Biochemist: The target is the iron donor protein CyaY from a Rickettsiales bacterium: MSSNFLDLANKTLNEIVILLSEFDDEKFEIDFIDNNLNIEFDNGKLFIISIHEPTSQLWLSSPISGAHHFHQVLKDDLSSWQSTRNKEINLFNIIKTEIKKEINEP

The starting binder is a nanobody: QVQLVQSGGGLVQAGGSLRLSCAASVRISHLYSIGWYRQAPGKQRELVADISSDGSTNYADSGKGRFTISRDNAKNTVYLQMNRLKPEDTAVYYCHAQFLVHPSEGAWGQGTQVTVSS

The predicted pose of the binder on its target:
């Protein structure tokens, strides 16, 4: 269970890194430290996506929308990470929307 | 899917120069590292040079002082400038990227032949 989760979590974070490369603006830097994918903008705003192994979840700390916890709804679909608190919130969609918003807010 | 597309290479006389290029489908700064390995017939693939996300470079002894790795972040491209080439530099050169998350995984380019004649 947890080893399968870690593999899927790592693949998911790499897909997010690929998504972030689609933006033309170099207003942010990324790194991966201690199971945290950090996305830091020039204005100091910080998005953090954490691997939380005990719950088999990915956790987002957003400077725009706050804390979100995601669980995987469909095992074979890396895009199926859904908020535990709101089924309408998908991890990839919220990252794409909020990063785009932050890039456009000078 | 990270894709690496190589260009450059070919036949050159000993003492000559070549520049290899590797274009990535993602930003170079979003990779743990990117660089080149080479493999001569019957030999193991060996590191030539790489550059880390922070710009730090690493060179194998065989090309040190003759080879220079550099990057152009605007073009998502890394270059290997190879000067004063020797016949023993003859090999297939492979671009290689390590992923930022889980660097034990990565991607390889298609390979390009470099042949140095005496």
């Amino acid at each position: 269970m947890s080893s399968n989760f870690l593999d899927l979590a790592n693949k998911t974070l790499n897909e997010i890194v690929i998504l972030l490369s689609e933006f033309d603006d170099e207003k942010f830097e990324i790194d991966f430290i201690d199971n945290n994918l950090n996305i830091e903008f020039d204005n100091g705003k910080l998005f953090i996506i954490s691997i939380h192994e005990p719950t088999s979840q990915l956790w987002l700390s957003s400077p725009i929308s706050g804390a979100h916890h995601f669980h995987q709804v469909l095992k074979d679909d890396l895009s199926s990470w859904q908020s535990t608190r709101n089924k309408e919130i998908n991890l990839f969609n919220i990252i794409k929307t909020e990063i785009k918003k932050e890039i456009n807010e000078p | 899917q990270v894709q690496l597309v190589q260009s450059g290479g070919g036949l050159v006389q000993a003492g000559g120069s070549l520049r290899l290029s590797c274009a990535a489908s993602v930003r170079i700064s979003h990779l743990y590292s990117i660089g080149w390995y080479r493999q001569a017939p019957g030999k193991q693939r060996e590191l030539v040079a790489d550059i880390s996300s922070d710009g730090s470079t690493n060179y194998a002894d065989s090309g040190k002082g003759r080879f220079t790795i550099s990057r152009d972040n605007a073009k998502n491209t890394v270059y290997l400038q190879m000067n004063r080439l020797k016949p023993e530099d003859t090999a297939v050169y492979y671009c290689h990227a390590q992923f930022l998350v889980h660097p034990s995984e990565g991607a390889w380019g298609q390979g390009t032949q470099v042949t140095v004649s005496s």

Where do they meet?

Structural biologist: All structures and outcomes here are computed predictions, not assay results. The site spans a target helix from Asn10 to Ser21, the following loop with Phe23 and Asp25, and a strand from Phe28 to Phe32. The nanobody mainly uses its CDR1 and CDR3 loops. Numbering is sequential along each chain.

Biochemist: What's the likely effect of p.Arg27Gln, p.His30Tyr and p.Phe99Leu in the binder?

Structural biologist: In CDR1, Arg27 hydrogen-bonds to target Ser21 and the Phe23 backbone, while His30 bonds to Ser21 and touches Val17, Leu20 and Ile30. In CDR3, Phe99 rests on target Asn14. Likely a large loss in binding. No reliable pose emerges, and the combination hides which change matters.

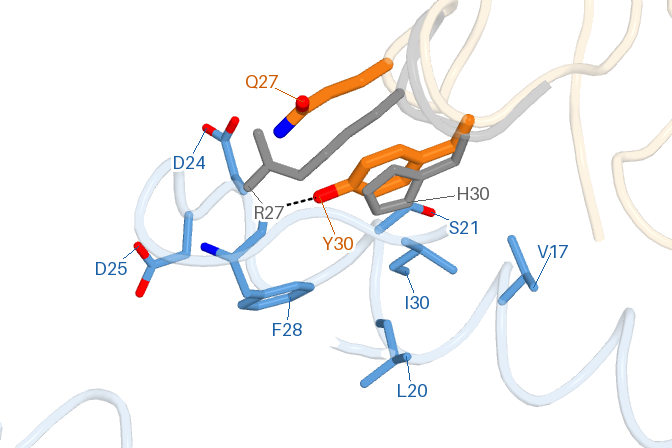
Binder p.His30Tyr and p.Arg27Gln, with old side chains gray and new ones orange, near target Val17, Ser21 and Ile30 in blue. These views use one predicted model apiece and draw its polar contacts as dashes; the text counts only contacts that most of the models share.

Biochemist: Quick sanity check on p.Val26Leu, p.His30Val and p.Val101Ile: gain, loss, or wash?

Structural biologist: Val26 in CDR1 touches target Ile18 and Ser21, His30 bridges helix and strand, and Val101 in CDR3 meets target Asn10, Leu13, Asn14 and Phe32. A predicted wash, so the parent sequence stays. Ile101 keeps valine's contacts, but Leu26 loses Ile18, Val30 reaches only Val17 and Ser21, and some neighbouring contacts disappear. These aliphatic replacements seem tolerated together.

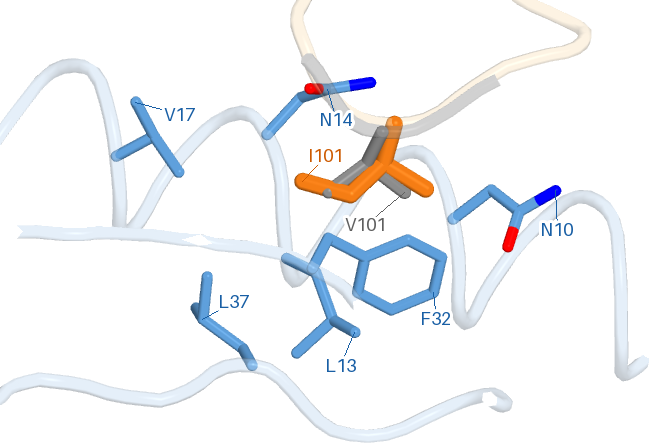
Binder p.Val101Ile near target Leu13, Asn14 and Phe32.

Biochemist: Would you expect p.His30Phe to destabilise the complex, given histidine's hydrogen bond to target Ser21?

Structural biologist: No, stability likely stays the same, and the change isn't kept. Phe30 touches the same target residues plus Phe28, but histidine's hydrogen bond goes, as does binder Arg27's bond to Phe23. Extra packing may offset those losses.

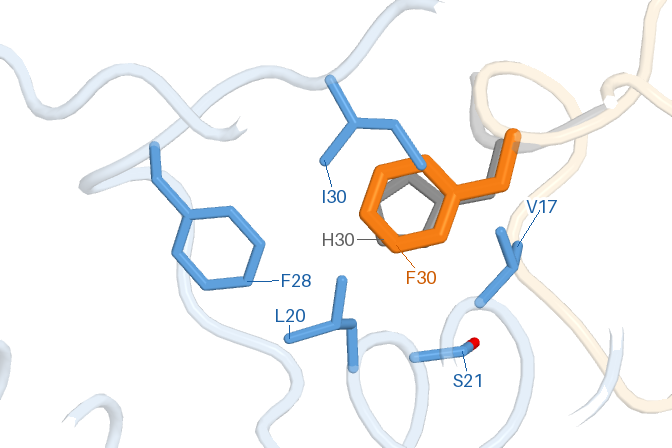
Binder p.His30Phe near target Leu20, Phe28 and Ile30.

Biochemist: What's the likely effect of p.Arg27Ser, p.Phe99Pro and p.Leu100Pro?

Structural biologist: Arg27 holds target Ser21 and Phe23, Phe99 meets Asn14, and Leu100 lies against the strand at Ile30 and Asp31. Likely a severe loss, with no dependable pose. Consecutive prolines could distort CDR3, though losing arginine might be enough.

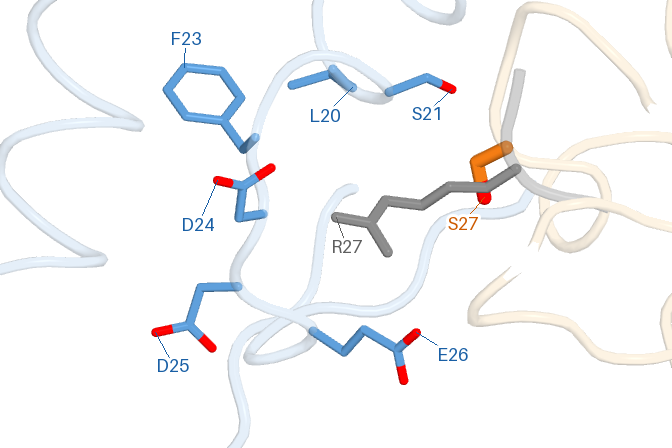
Binder p.Arg27Ser, laid onto the parent's pose, near target Ser21 and Phe23.

Biochemist: Then p.Arg27Ala alone, removing the side chain that reaches target Phe23: gain, loss, or wash?

Structural biologist: A large predicted loss, leaving the binder's placement uncertain. Alanine could still offer its backbone to target Ser21, so the long, hydrogen-donating side chain is probably what matters.

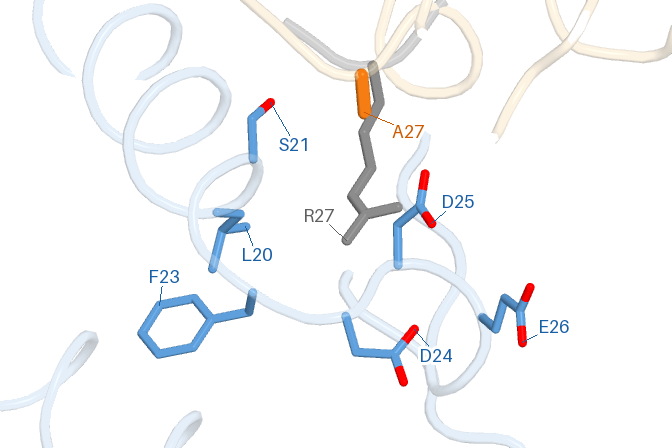
Binder p.Arg27Ala near target Ser21, Phe23 and Asp25.

Biochemist: Would p.Phe99His, changing the ring against target Asn14, destabilise the complex?

Structural biologist: Yes, likely severely, and no convincing arrangement remains. That contact hardly explains so large an effect. Perhaps the larger, less polar phenyl ring also supports CDR3's shape.

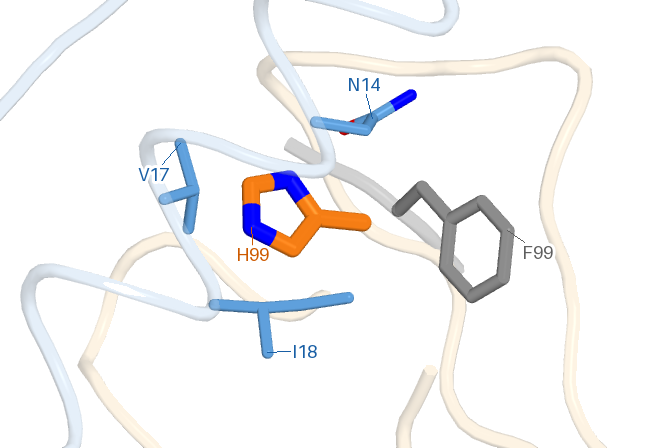
Binder p.Phe99His, overlaid on the parent's pose, near target Asn14, Val17 and Ile18.

Biochemist: What should p.His102Gln do?

Structural biologist: His102, in CDR3, leans on target Asn10. Likely a gain in binding, and this variant becomes the parent sequence. Gln102 touches the same residue, so the contacts don't settle why. A flexible amide may suit asparagine better than a rigid ring does.

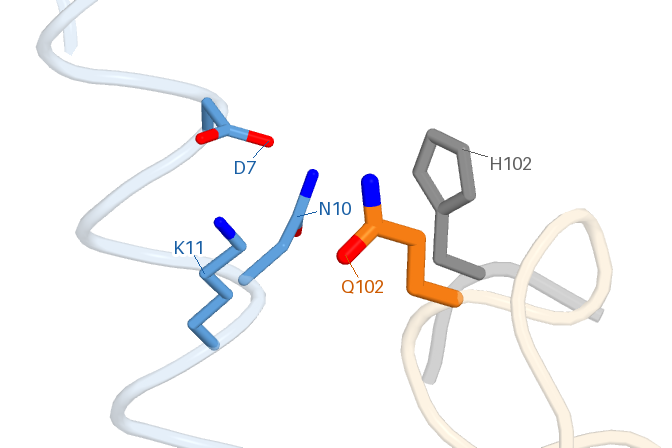
Binder p.His102Gln near target Asp7, Asn10 and Lys11.

Biochemist: Gain, loss, or wash for p.Arg27Ile, p.His30Phe and p.Phe99Trp?

Structural biologist: In this parent, Arg27 also forms a salt bridge with target Asp25. His30 still spans helix and strand, and Phe99 meets Asn14. A heavy predicted loss, without a trustworthy pose. Isoleucine cannot reproduce arginine's polar contacts and tryptophan may crowd the helix, but neither effect is isolated.

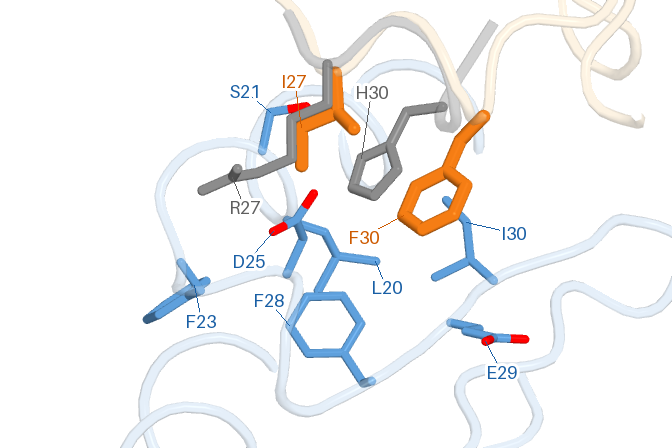
Binder p.His30Phe and p.Arg27Ile, placed on the parent's pose, near target Ser21, Asp25 and Phe28.

Biochemist: Would you expect p.Arg27Asn, p.His30Tyr and p.Leu100His to destabilise the complex?

Structural biologist: Arg27 grips the target loop, while His30 and Leu100 both touch target Ile30. Yes, the complex is likely much less stable, and its geometry is unresolved. Shortening residue 27 and adding polarity beside Ile30 could both contribute.

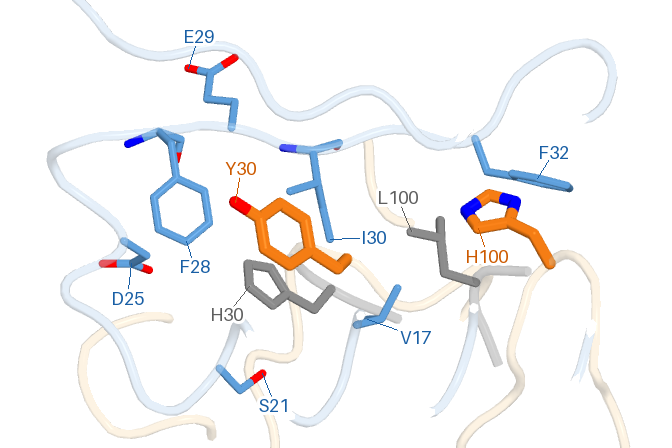
Binder p.His30Tyr and p.Leu100His, laid onto the parent's pose, near target Phe28, Ile30 and Phe32.

Biochemist: What's the likely effect of p.Ser29Leu?

Structural biologist: Ser29, in CDR1, only grazes target Asp25. Likely a loss in binding. Leu29 makes similarly marginal contact, so the interface offers little explanation. A greasy side chain may be poorly suited beside that acidic edge.

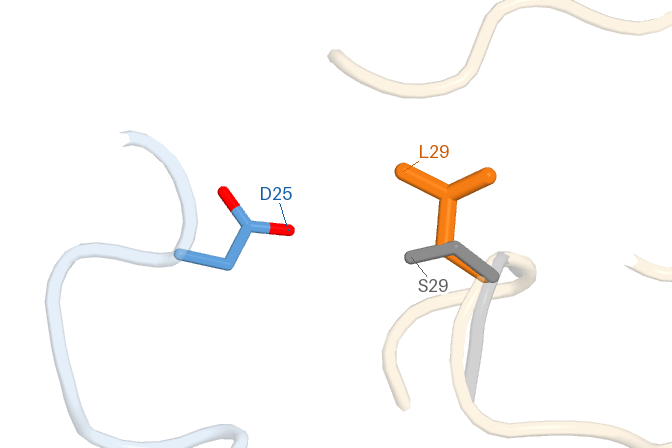
Binder p.Ser29Leu near target Asp25.

Biochemist: Quick check on p.Arg27Asn alone, replacing the salt-bridge partner of target Asp25: gain, loss, or wash?

Structural biologist: A large predicted loss, with no settled binding mode. Asparagine can hydrogen-bond but is short and neutral. Together with the alanine result, that suggests a need for reach, positive charge or both.

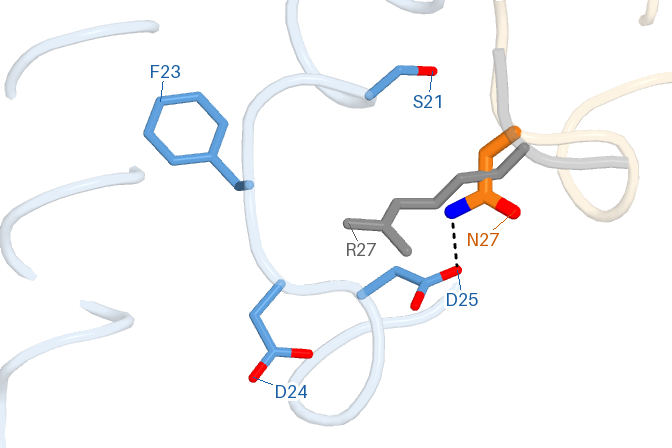
Binder p.Arg27Asn near target Ser21, Phe23 and Asp25.

Biochemist: Would p.Leu100Asn, p.Val101Thr and p.Gln102Glu destabilise the complex?

Structural biologist: Leu100 touches target Ile30, Val101 nestles by Leu13 and Phe32, and Gln102 meets Asn10. Yes, likely greatly, and no new contacts can be trusted. Polar groups may be costly to bury on that hydrophobic patch, and glutamate might repel target Asp7, but their shares are unknown.

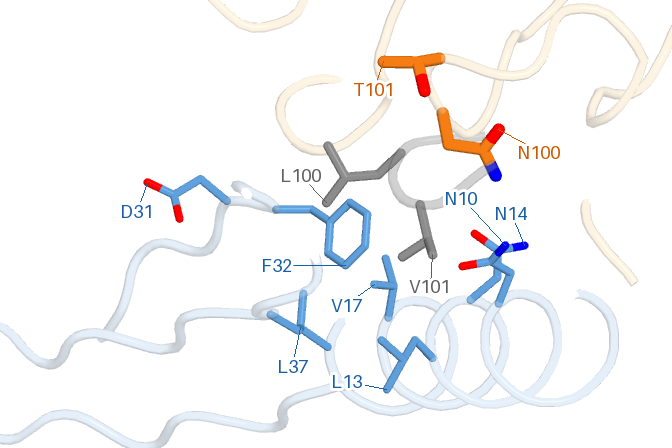
Binder p.Val101Thr and p.Leu100Asn, overlaid on the parent's pose, near target Leu13, Asp31 and Phe32.

Biochemist: What's the likely effect of p.His30Phe with Gln102 present?

Structural biologist: His30 still bonds to target Ser21 and touches Val17, Leu20 and Ile30. Likely a gain, and it joins the parent sequence. Phe30 again trades the hydrogen bond for contact with Phe28, but this time binder Arg27 keeps its bond to Phe23. That may let the hydrophobic packing pay off where it earlier made no difference, although how Gln102 influences this is unclear.

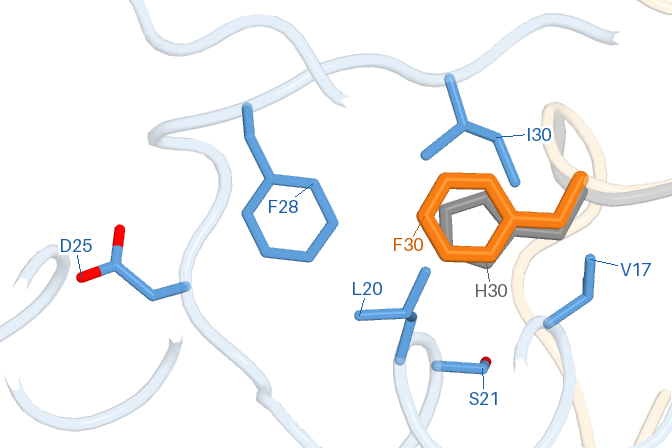
Binder p.His30Phe near target Val17, Leu20, Phe28 and Ile30.

Biochemist: And p.Arg27Leu: gain, loss, or wash?

Structural biologist: Arg27 now bonds to target Ser21 and the backbones of Phe23 and Asp25. A steep predicted loss, with no credible pose. Leucine supplies bulk without side-chain hydrogen-bond donors, which this loop apparently needs.

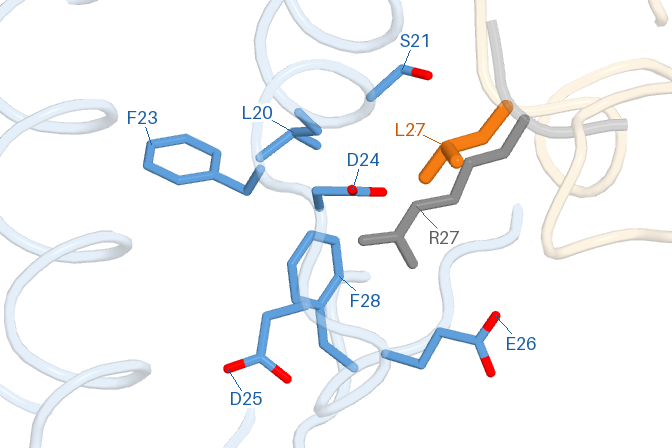
Binder p.Arg27Leu, placed on the parent's pose, near target Ser21, Phe23 and Asp25.

Biochemist: Would you expect p.Val26Ile, p.Ser29Thr and p.Asp54Gly to destabilise the complex?

Structural biologist: Val26 touches target Ile18 and Ser21. Neither Ser29 nor Asp54, in CDR2, makes lasting target contact. No, the complex is likely stabilised, and all three enter the parent sequence. Ile26 keeps the same partners, while Thr29 and Gly54 gain none. Fuller packing or altered loop conformations could help, but no single change can take the credit.

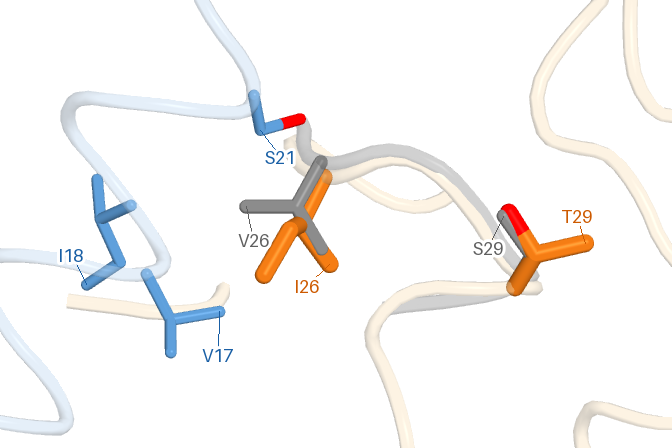
Binder p.Val26Ile and p.Ser29Thr with target Val17, Ile18 and Ser21.

Biochemist: What's the likely effect of p.Val101Lys?

Structural biologist: Val101 sits against target Asn10, Leu13 and Phe32, its backbone bonding to Asn14. Likely a large loss in binding, with no reliable placement. Burying a long, charged side chain there is probably costly, which fits the earlier tolerance of isoleucine.

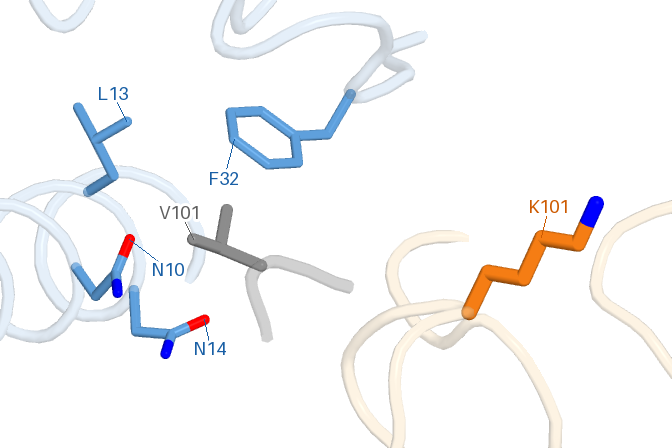
Binder p.Val101Lys, laid onto the parent's pose, near target Asn10, Leu13, Asn14 and Phe32.

Biochemist: Which sequence comes out best overall?

Structural biologist: The one carrying p.Val26Ile, p.Ser29Thr, p.His30Phe, p.Asp54Gly and p.His102Gln: QVQLVQSGGGLVQAGGSLRLSCAASIRITFLYSIGWYRQAPGKQRELVADISSGGSTNYADSGKGRFTISRDNAKNTVYLQMNRLKPEDTAVYYCHAQFLVQPSEGAWGQGTQVTVSS

It is predicted to bind far better than the start, with moderate confidence in the modelled interface.

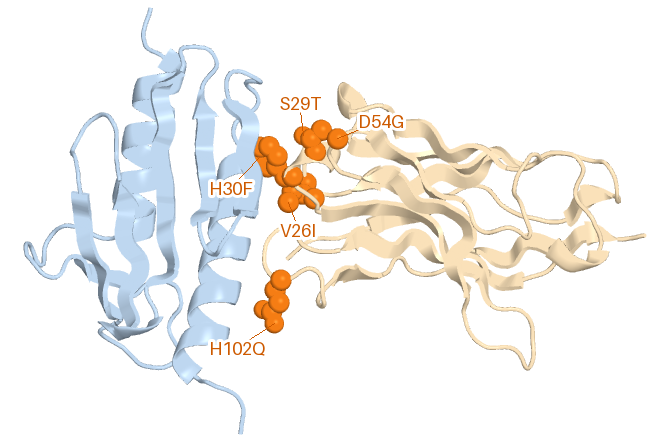
The final complex, with the target pale blue, the binder pale orange and side chains that differ from the start as orange spheres.

Biochemist: So what does this target want from a binder?

Structural biologist: The predictions favor hydrophobic packing across the helix and strand, with polar contacts at either end. In CDR1, that means Arg27 bonding to the target loop's backbone, Ile26 against target Ile18, and Phe30 among Val17, Leu20, Phe28 and Ile30, though its advantage appears only alongside binder Gln102.

In CDR3, they favor Phe99 against target Asn14, Leu100 along the strand, a compact aliphatic residue at 101 beside Leu13 and Phe32, and Gln102, which hydrogen-bonds to Asn10 in the final model.

They argue against shorter, neutral residues at binder position 27, leucine at 29, histidine at 99 and lysine at 101. Proline or polar residues at 100 also look risky, but that evidence comes only from combined changes.